# A nanobody against PqqD, swap by swap

An aspartate sits in a loop at the heart of this binding site, just ahead of a helix and close to both hydrophobic and acidic side chains. It belongs to our target, PqqD from Alphaproteobacteria, the peptide chaperone of pyrroloquinoline quinone biosynthesis.

Target sequence: MNLTPASIPRLARHVRFRFDTARNCHVLLAPERVVMPDPIAVAILEACDGTTDITTIADRLAARYQAPIEAVLADCLEMLDDLATKGMIAS

Starting nanobody: EVQLLESGGGLVQAGDSLRLSCAASGRTSSIRSMGWFRQAPGKEREFVAAIYLITGTTYYADSVKGRFTISRDNAKNTVYLQMNSLKPEDTAIYYCAANGSWDRFYISDESDYDYWGQGTQVTVSS

Nothing here is measured in a lab: the structures and the effect of every swap are computed predictions. Numbering runs sequentially along each chain, without an antibody scheme. All swaps are in the nanobody's binding loops, CDR1 to CDR3, and each mutant is compared with the working design, the best so far.

## CDR3 and CDR2 around target Asp38

What does Trp102Phe, in CDR3, do to the starting design?

Result: It is predicted to bind worse. Tryptophan lies against target Val35, Ala41, Met79 and Leu83 and makes a backbone hydrogen bond to Asp38. Phenylalanine keeps all of these and adds Asp82, so no missing partner explains the loss. Perhaps the smaller ring fills this hydrophobic patch less fully.

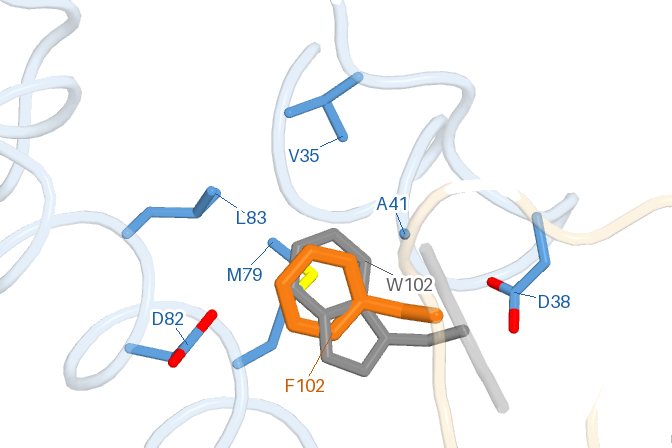
Trp102Phe, with the old side chain gray, the new one orange, and target Val35, Asp38, Ala41, Met79, Asp82 and Leu83 blue. These views use one predicted model apiece and draw its polar contacts as dashes; the text goes by what most predictions agree on, which may be fewer bonds.

How about Tyr52Phe/Asp103Lys, spanning CDR2 and CDR3?

Result: A large predicted loss. Tyr52 rests on target Asp38 and Pro39, while Asp103 sits near the like-charged target Asp82. Reversing that charge looks attractive on paper, yet the mutant cannot be placed reliably on the target. We cannot assign the loss to either swap alone.

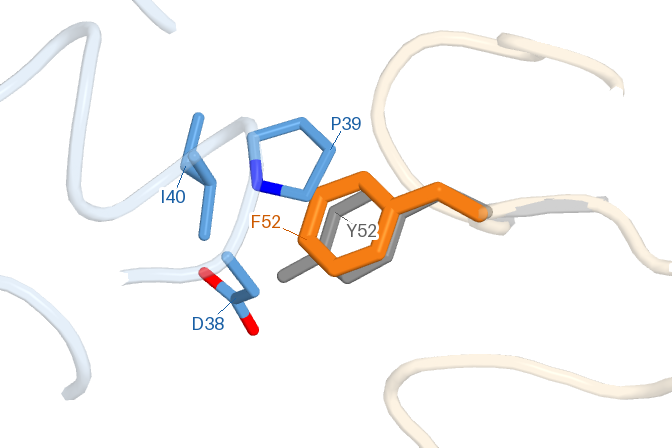
Tyr52Phe, overlaid on the earlier design's pose, beside target Asp38, Pro39 and Ile40.

What follows from Thr55Ala in CDR2?

Result: The swap is predicted to be neutral. Threonine touches target Tyr65, and alanine touches both Tyr65 and Ile40, while binder Phe105 loses contact with target Pro39. The hydroxyl seems dispensable, but the working design keeps its threonine.

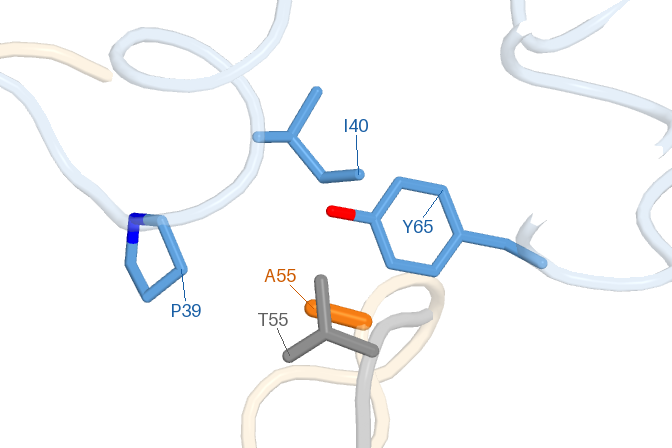
Thr55Ala with target Pro39, Ile40 and Tyr65.

## CDR1, CDR3 and the acidic helix

Where does Arg32Asp/Trp102Ile take us?

Result: It is predicted to be strongly deleterious, with no dependable binding mode. Arg32, in CDR1, forms salt bridges with target Asp38 and Asp75, which an aspartate would be expected to repel. Isoleucine also offers much less surface than tryptophan. Either swap, or both, could be responsible.

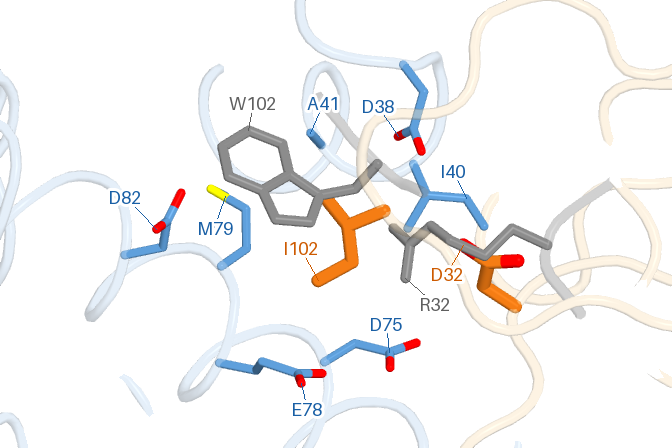
Arg32Asp/Trp102Ile among target residues including Asp38, Asp75, Glu78 and Met79.

And what of Arg32Lys?

Result: This mutant is predicted to bind better and becomes the working design. The salt bridges move from target Asp38 and Asp75 to Asp75 and Glu78, and binder Thr57 now meets target Pro39. Lysine keeps the positive charge, and its compact tip may fit better between these helical carboxylates.

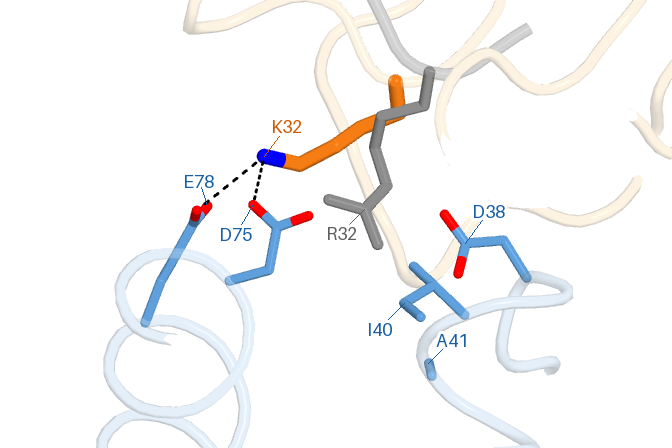
Arg32Lys with target Asp38, Ile40, Ala41, Asp75 and Glu78.

With Lys32 in place, how does Trp102Lys fare?

Result: Predicted binding is far worse. In the working design, tryptophan covers target Val35, Pro37, Ala41, Met79 and Leu83, whereas the mutant has no trustworthy placement. Trading a broad ring for a flexible, charged chain is probably costly on so nonpolar a surface.

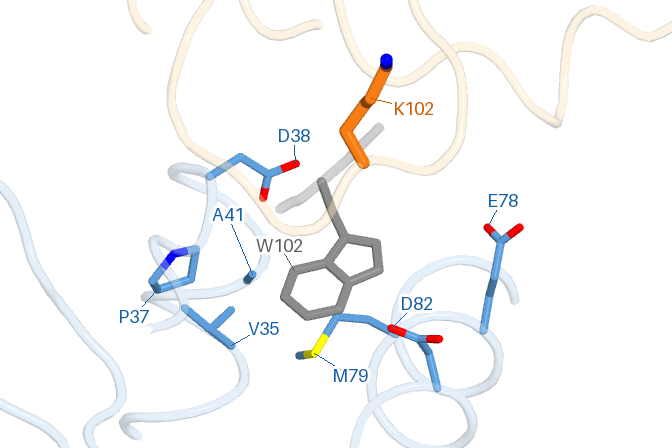
Trp102Lys among target residues including Val35, Pro37, Ala41 and Met79.

## Around target Met36 and Pro39

What happens with Thr57Asp/Phe105Gly, in CDR2 and CDR3?

Result: A predicted gain, and both swaps carry forward. Asp57 touches target Pro39 as threonine does. Phe105 lies against target Cys25, Met36 and Pro39, whereas glycine only grazes Met36. Binder Trp102 trades target Ala41 for Asp82, and binder Tyr106 leaves Met36. Glycine may let CDR3 settle differently, but the contacts offer no clear explanation and neither swap is tested alone.

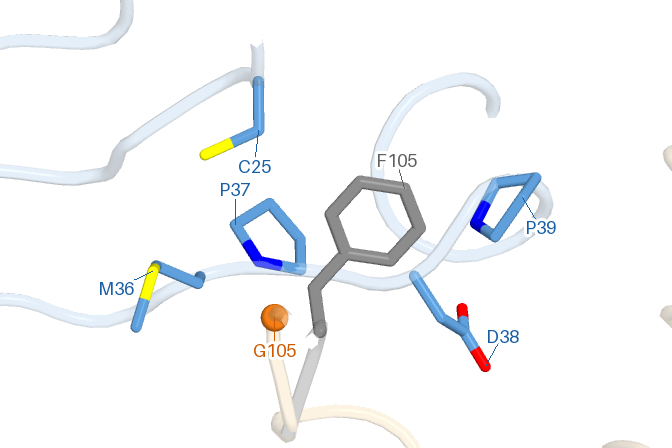
Phe105Gly beside target Cys25, Met36, Pro37, Asp38 and Pro39.

What would you expect from Ile107Thr in CDR3?

Result: It is predicted to be beneficial and joins the working design. Neither side chain holds a lasting contact with the target. However, binder Arg104 gains a backbone hydrogen bond to target Met36, and binder Tyr106 reaches target Pro39, while Trp102 lets go of target Pro37. The benefit is probably indirect, through the shape of the loop.

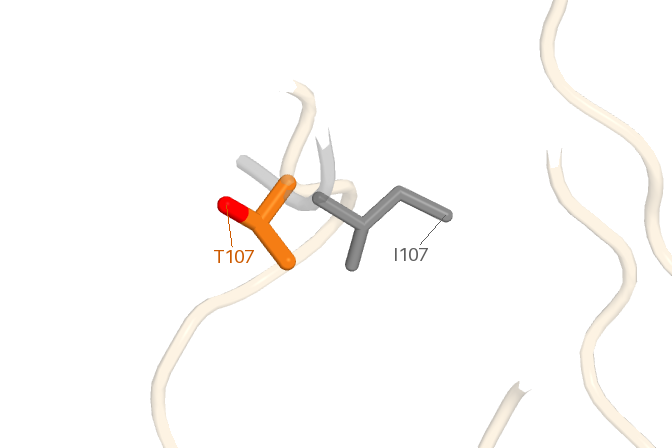
Ile107Thr, with no target residue near enough to draw.

How does the CDR2 pair Tyr52Ser/Thr55Ile compare?

Result: It is predicted to bind far worse. Tyr52 covers target Asp38 and Pro39, and Thr55 now meets target Pro39, Ile40 and Tyr65. The mutant's position is too uncertain to read contacts from. Losing the ring is a plausible cause, though the bulkier isoleucine may contribute.

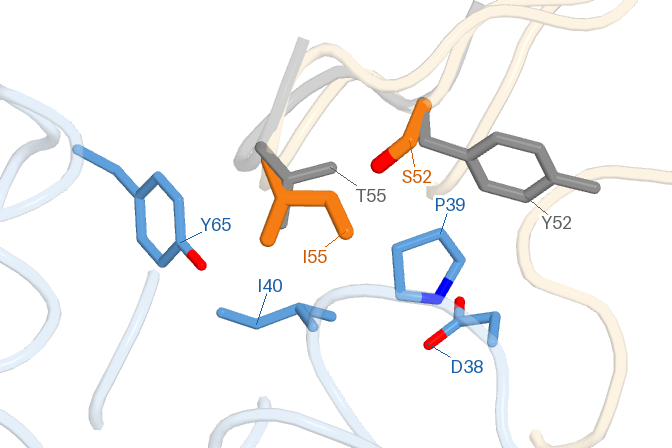
Tyr52Ser/Thr55Ile, overlaid on the earlier design's pose, with target Asp38, Pro39, Ile40 and Tyr65.

What does Tyr52Thr do by itself?

Result: The swap is predicted to be deleterious. Threonine keeps target Pro39 but loses Asp38, presumably because it lacks the ring's reach. Elsewhere, Trp102 exchanges target Glu78 for Pro37 and Ala41, Tyr106 loses Pro39, and binder Asp103 approaches the like-charged target Asp82.

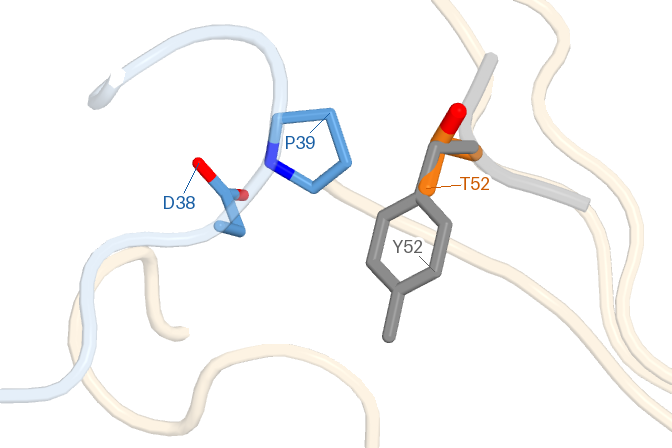
Tyr52Thr beside target Asp38 and Pro39.

## The CDR3 neighbours of Trp102

What is the effect of Asp103Gly?

Result: A large predicted loss. The aspartate only brushes target Val35 and Met36, yet with glycine no reliable complex emerges. Such light contacts do not explain the outcome. Aspartate may help hold CDR3 in a shape that flexible glycine cannot maintain.

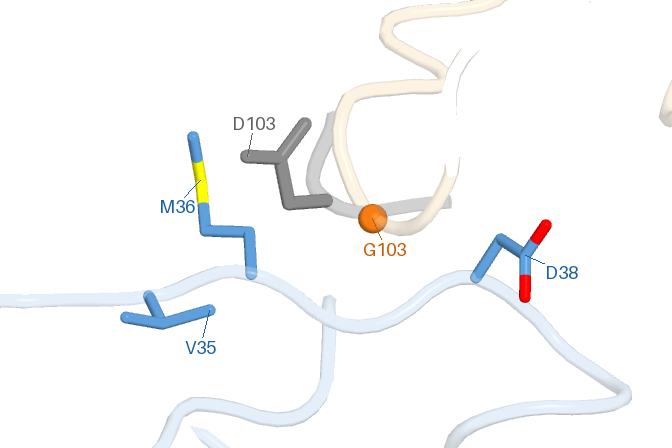
Asp103Gly, overlaid on the earlier design's pose, with target Val35, Met36 and Asp38.

How does the design respond to Asn99Arg?

Result: Predicted binding is worse. Neither residue steadily touches the target, so the added charge finds no lasting acidic partner there. Lys32 adds packing against target Asp75 and Asp103 gains a backbone hydrogen bond to target Met36, but Trp102 loses target Glu78 and Tyr106 loses Pro39. The larger side chain may disturb the loop.

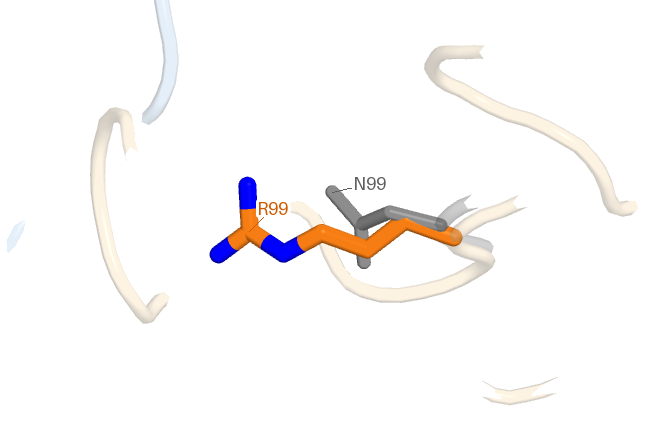
Asn99Arg, with no target residue within drawing distance.

And Ser101Arg?

Result: No real change is predicted, so serine stays. Both side chains merely skim target Asp38, and Trp102 loses its contact with target Glu78. There seems to be room for arginine, but it forms no salt bridge.

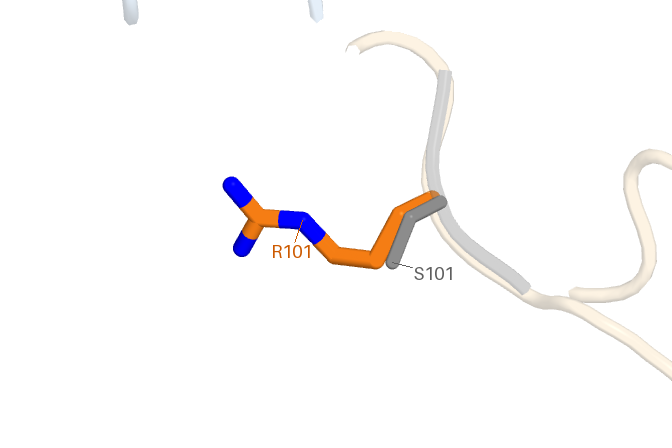
Ser101Arg, with no target residue close enough to show.

## CDR2 and the surface from target Asp38 to Tyr65

What comes of Ile54Pro?

Result: It is predicted to be strongly deleterious. Isoleucine nestles against target Ile40, Tyr65 and Ala67, a natural match for a branched hydrophobic side chain. The proline mutant has no convincing placement, perhaps because it both loses that packing and constrains the CDR2 backbone.

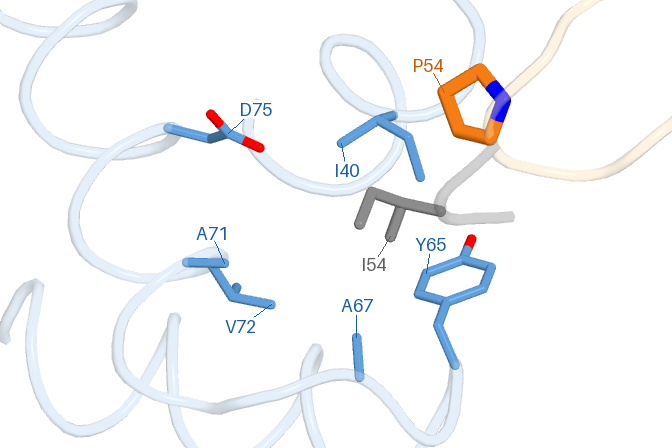
Ile54Pro among target residues including Ile40, Tyr65 and Ala67.

Next door, what does Thr55Lys do?

Result: This mutant is predicted to bind about as well, and it is not carried forward. Lysine meets target Pro39, Ile40 and Tyr65 just as threonine does, while Lys32 adds packing against target Asp75. The new side chain may pack through its hydrocarbon stem and leave its charge in water.

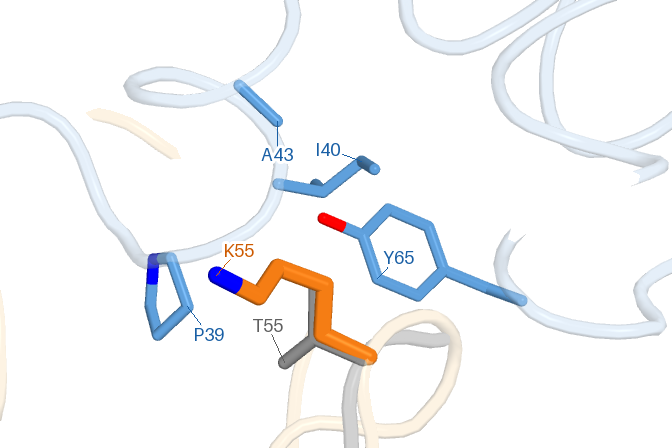
Thr55Lys with target Pro39, Ile40, Ala43 and Tyr65.

How does Tyr52Gln turn out?

Result: A predicted loss. Where tyrosine lies on target Asp38 and Pro39, glutamine hydrogen-bonds to Asp38 and touches Pro39 and Ile40. Lys32 adds packing against target Asp75, Trp102 trades target Glu78 for Ala41, and Asp103 again nears target Asp82. A new hydrogen bond apparently cannot replace the flat, rigid ring.

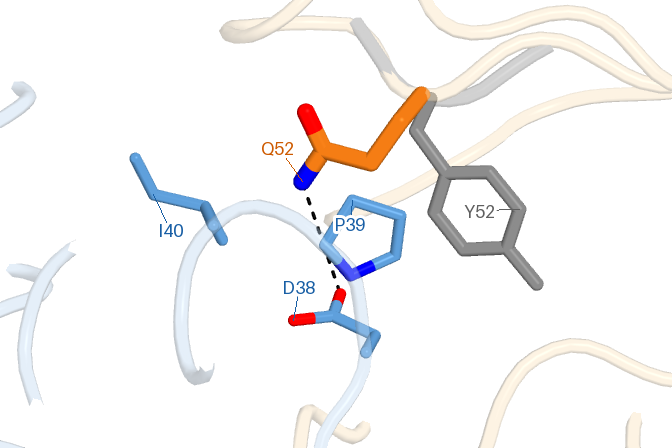
Tyr52Gln beside target Asp38, Pro39 and Ile40.

What about Asp57Glu/Asp103Pro, in CDR2 and CDR3?

Result: The pair is predicted to bind far worse, and its placement is unresolved. In the working design, Asp57 rests on target Pro39 and Asp103 lightly touches target Val35 and Met36. Proline could distort CDR3, which fits the other losses involving position 103, but the longer glutamate cannot be cleared of blame.

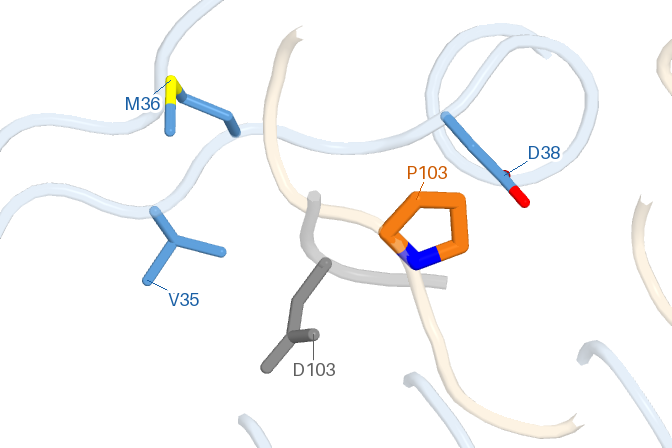
Asp103Pro, overlaid on the earlier design's pose, with target Val35, Met36 and Asp38.

## The whole interface

The best design overall carries Arg32Lys/Thr57Asp/Phe105Gly/Ile107Thr. It is predicted to bind far better than the start, and its interface is modelled with confidence.

Final sequence: EVQLLESGGGLVQAGDSLRLSCAASGRTSSIKSMGWFRQAPGKEREFVAAIYLITGDTYYADSVKGRFTISRDNAKNTVYLQMNSLKPEDTAIYYCAANGSWDRGYTSDESDYDYWGQGTQVTVSS

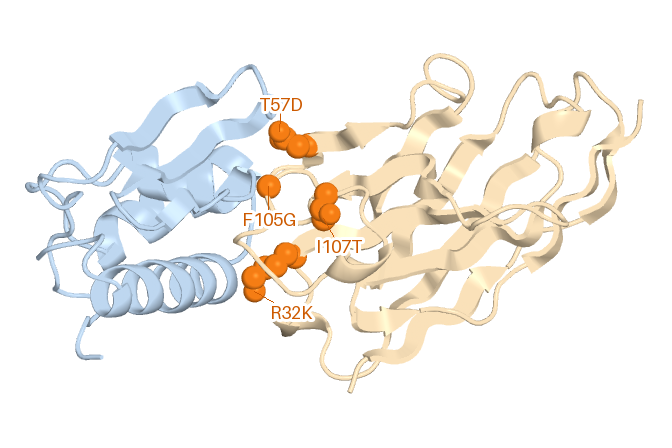
The final complex, with the target pale blue, the binder pale orange, and side chains that differ from the start as orange spheres.

So what does PqqD want from a binder? The predictions favor tryptophan at binder position 102, spread across target Val35, Glu78, Met79, Asp82 and Leu83, with its backbone bonded to Asp38. They favor lysine at 32 to pair with target Asp75 and Glu78, tyrosine at 52 over target Asp38 and Pro39, and hydrophobic isoleucine at 54 against target Ile40, Tyr65 and Ala67.

Loop shape appears to matter too. The favored CDR3 keeps Asp103, has threonine at 107, bonds to target Met36 through the backbones of Arg104 and Gly105, and sets Tyr106 on target Pro39. Gly105 is supported only together with Asp57, which also meets Pro39.

Position 55 tolerates alanine or lysine, and 101 tolerates arginine, without predicted gain. The predictions argue against smaller or charged side chains at 102, removing the ring at 52, proline at 54, arginine at 99 and replacing Asp103. Although the site is acidic, no mutant that adds positive charge is predicted to bind better.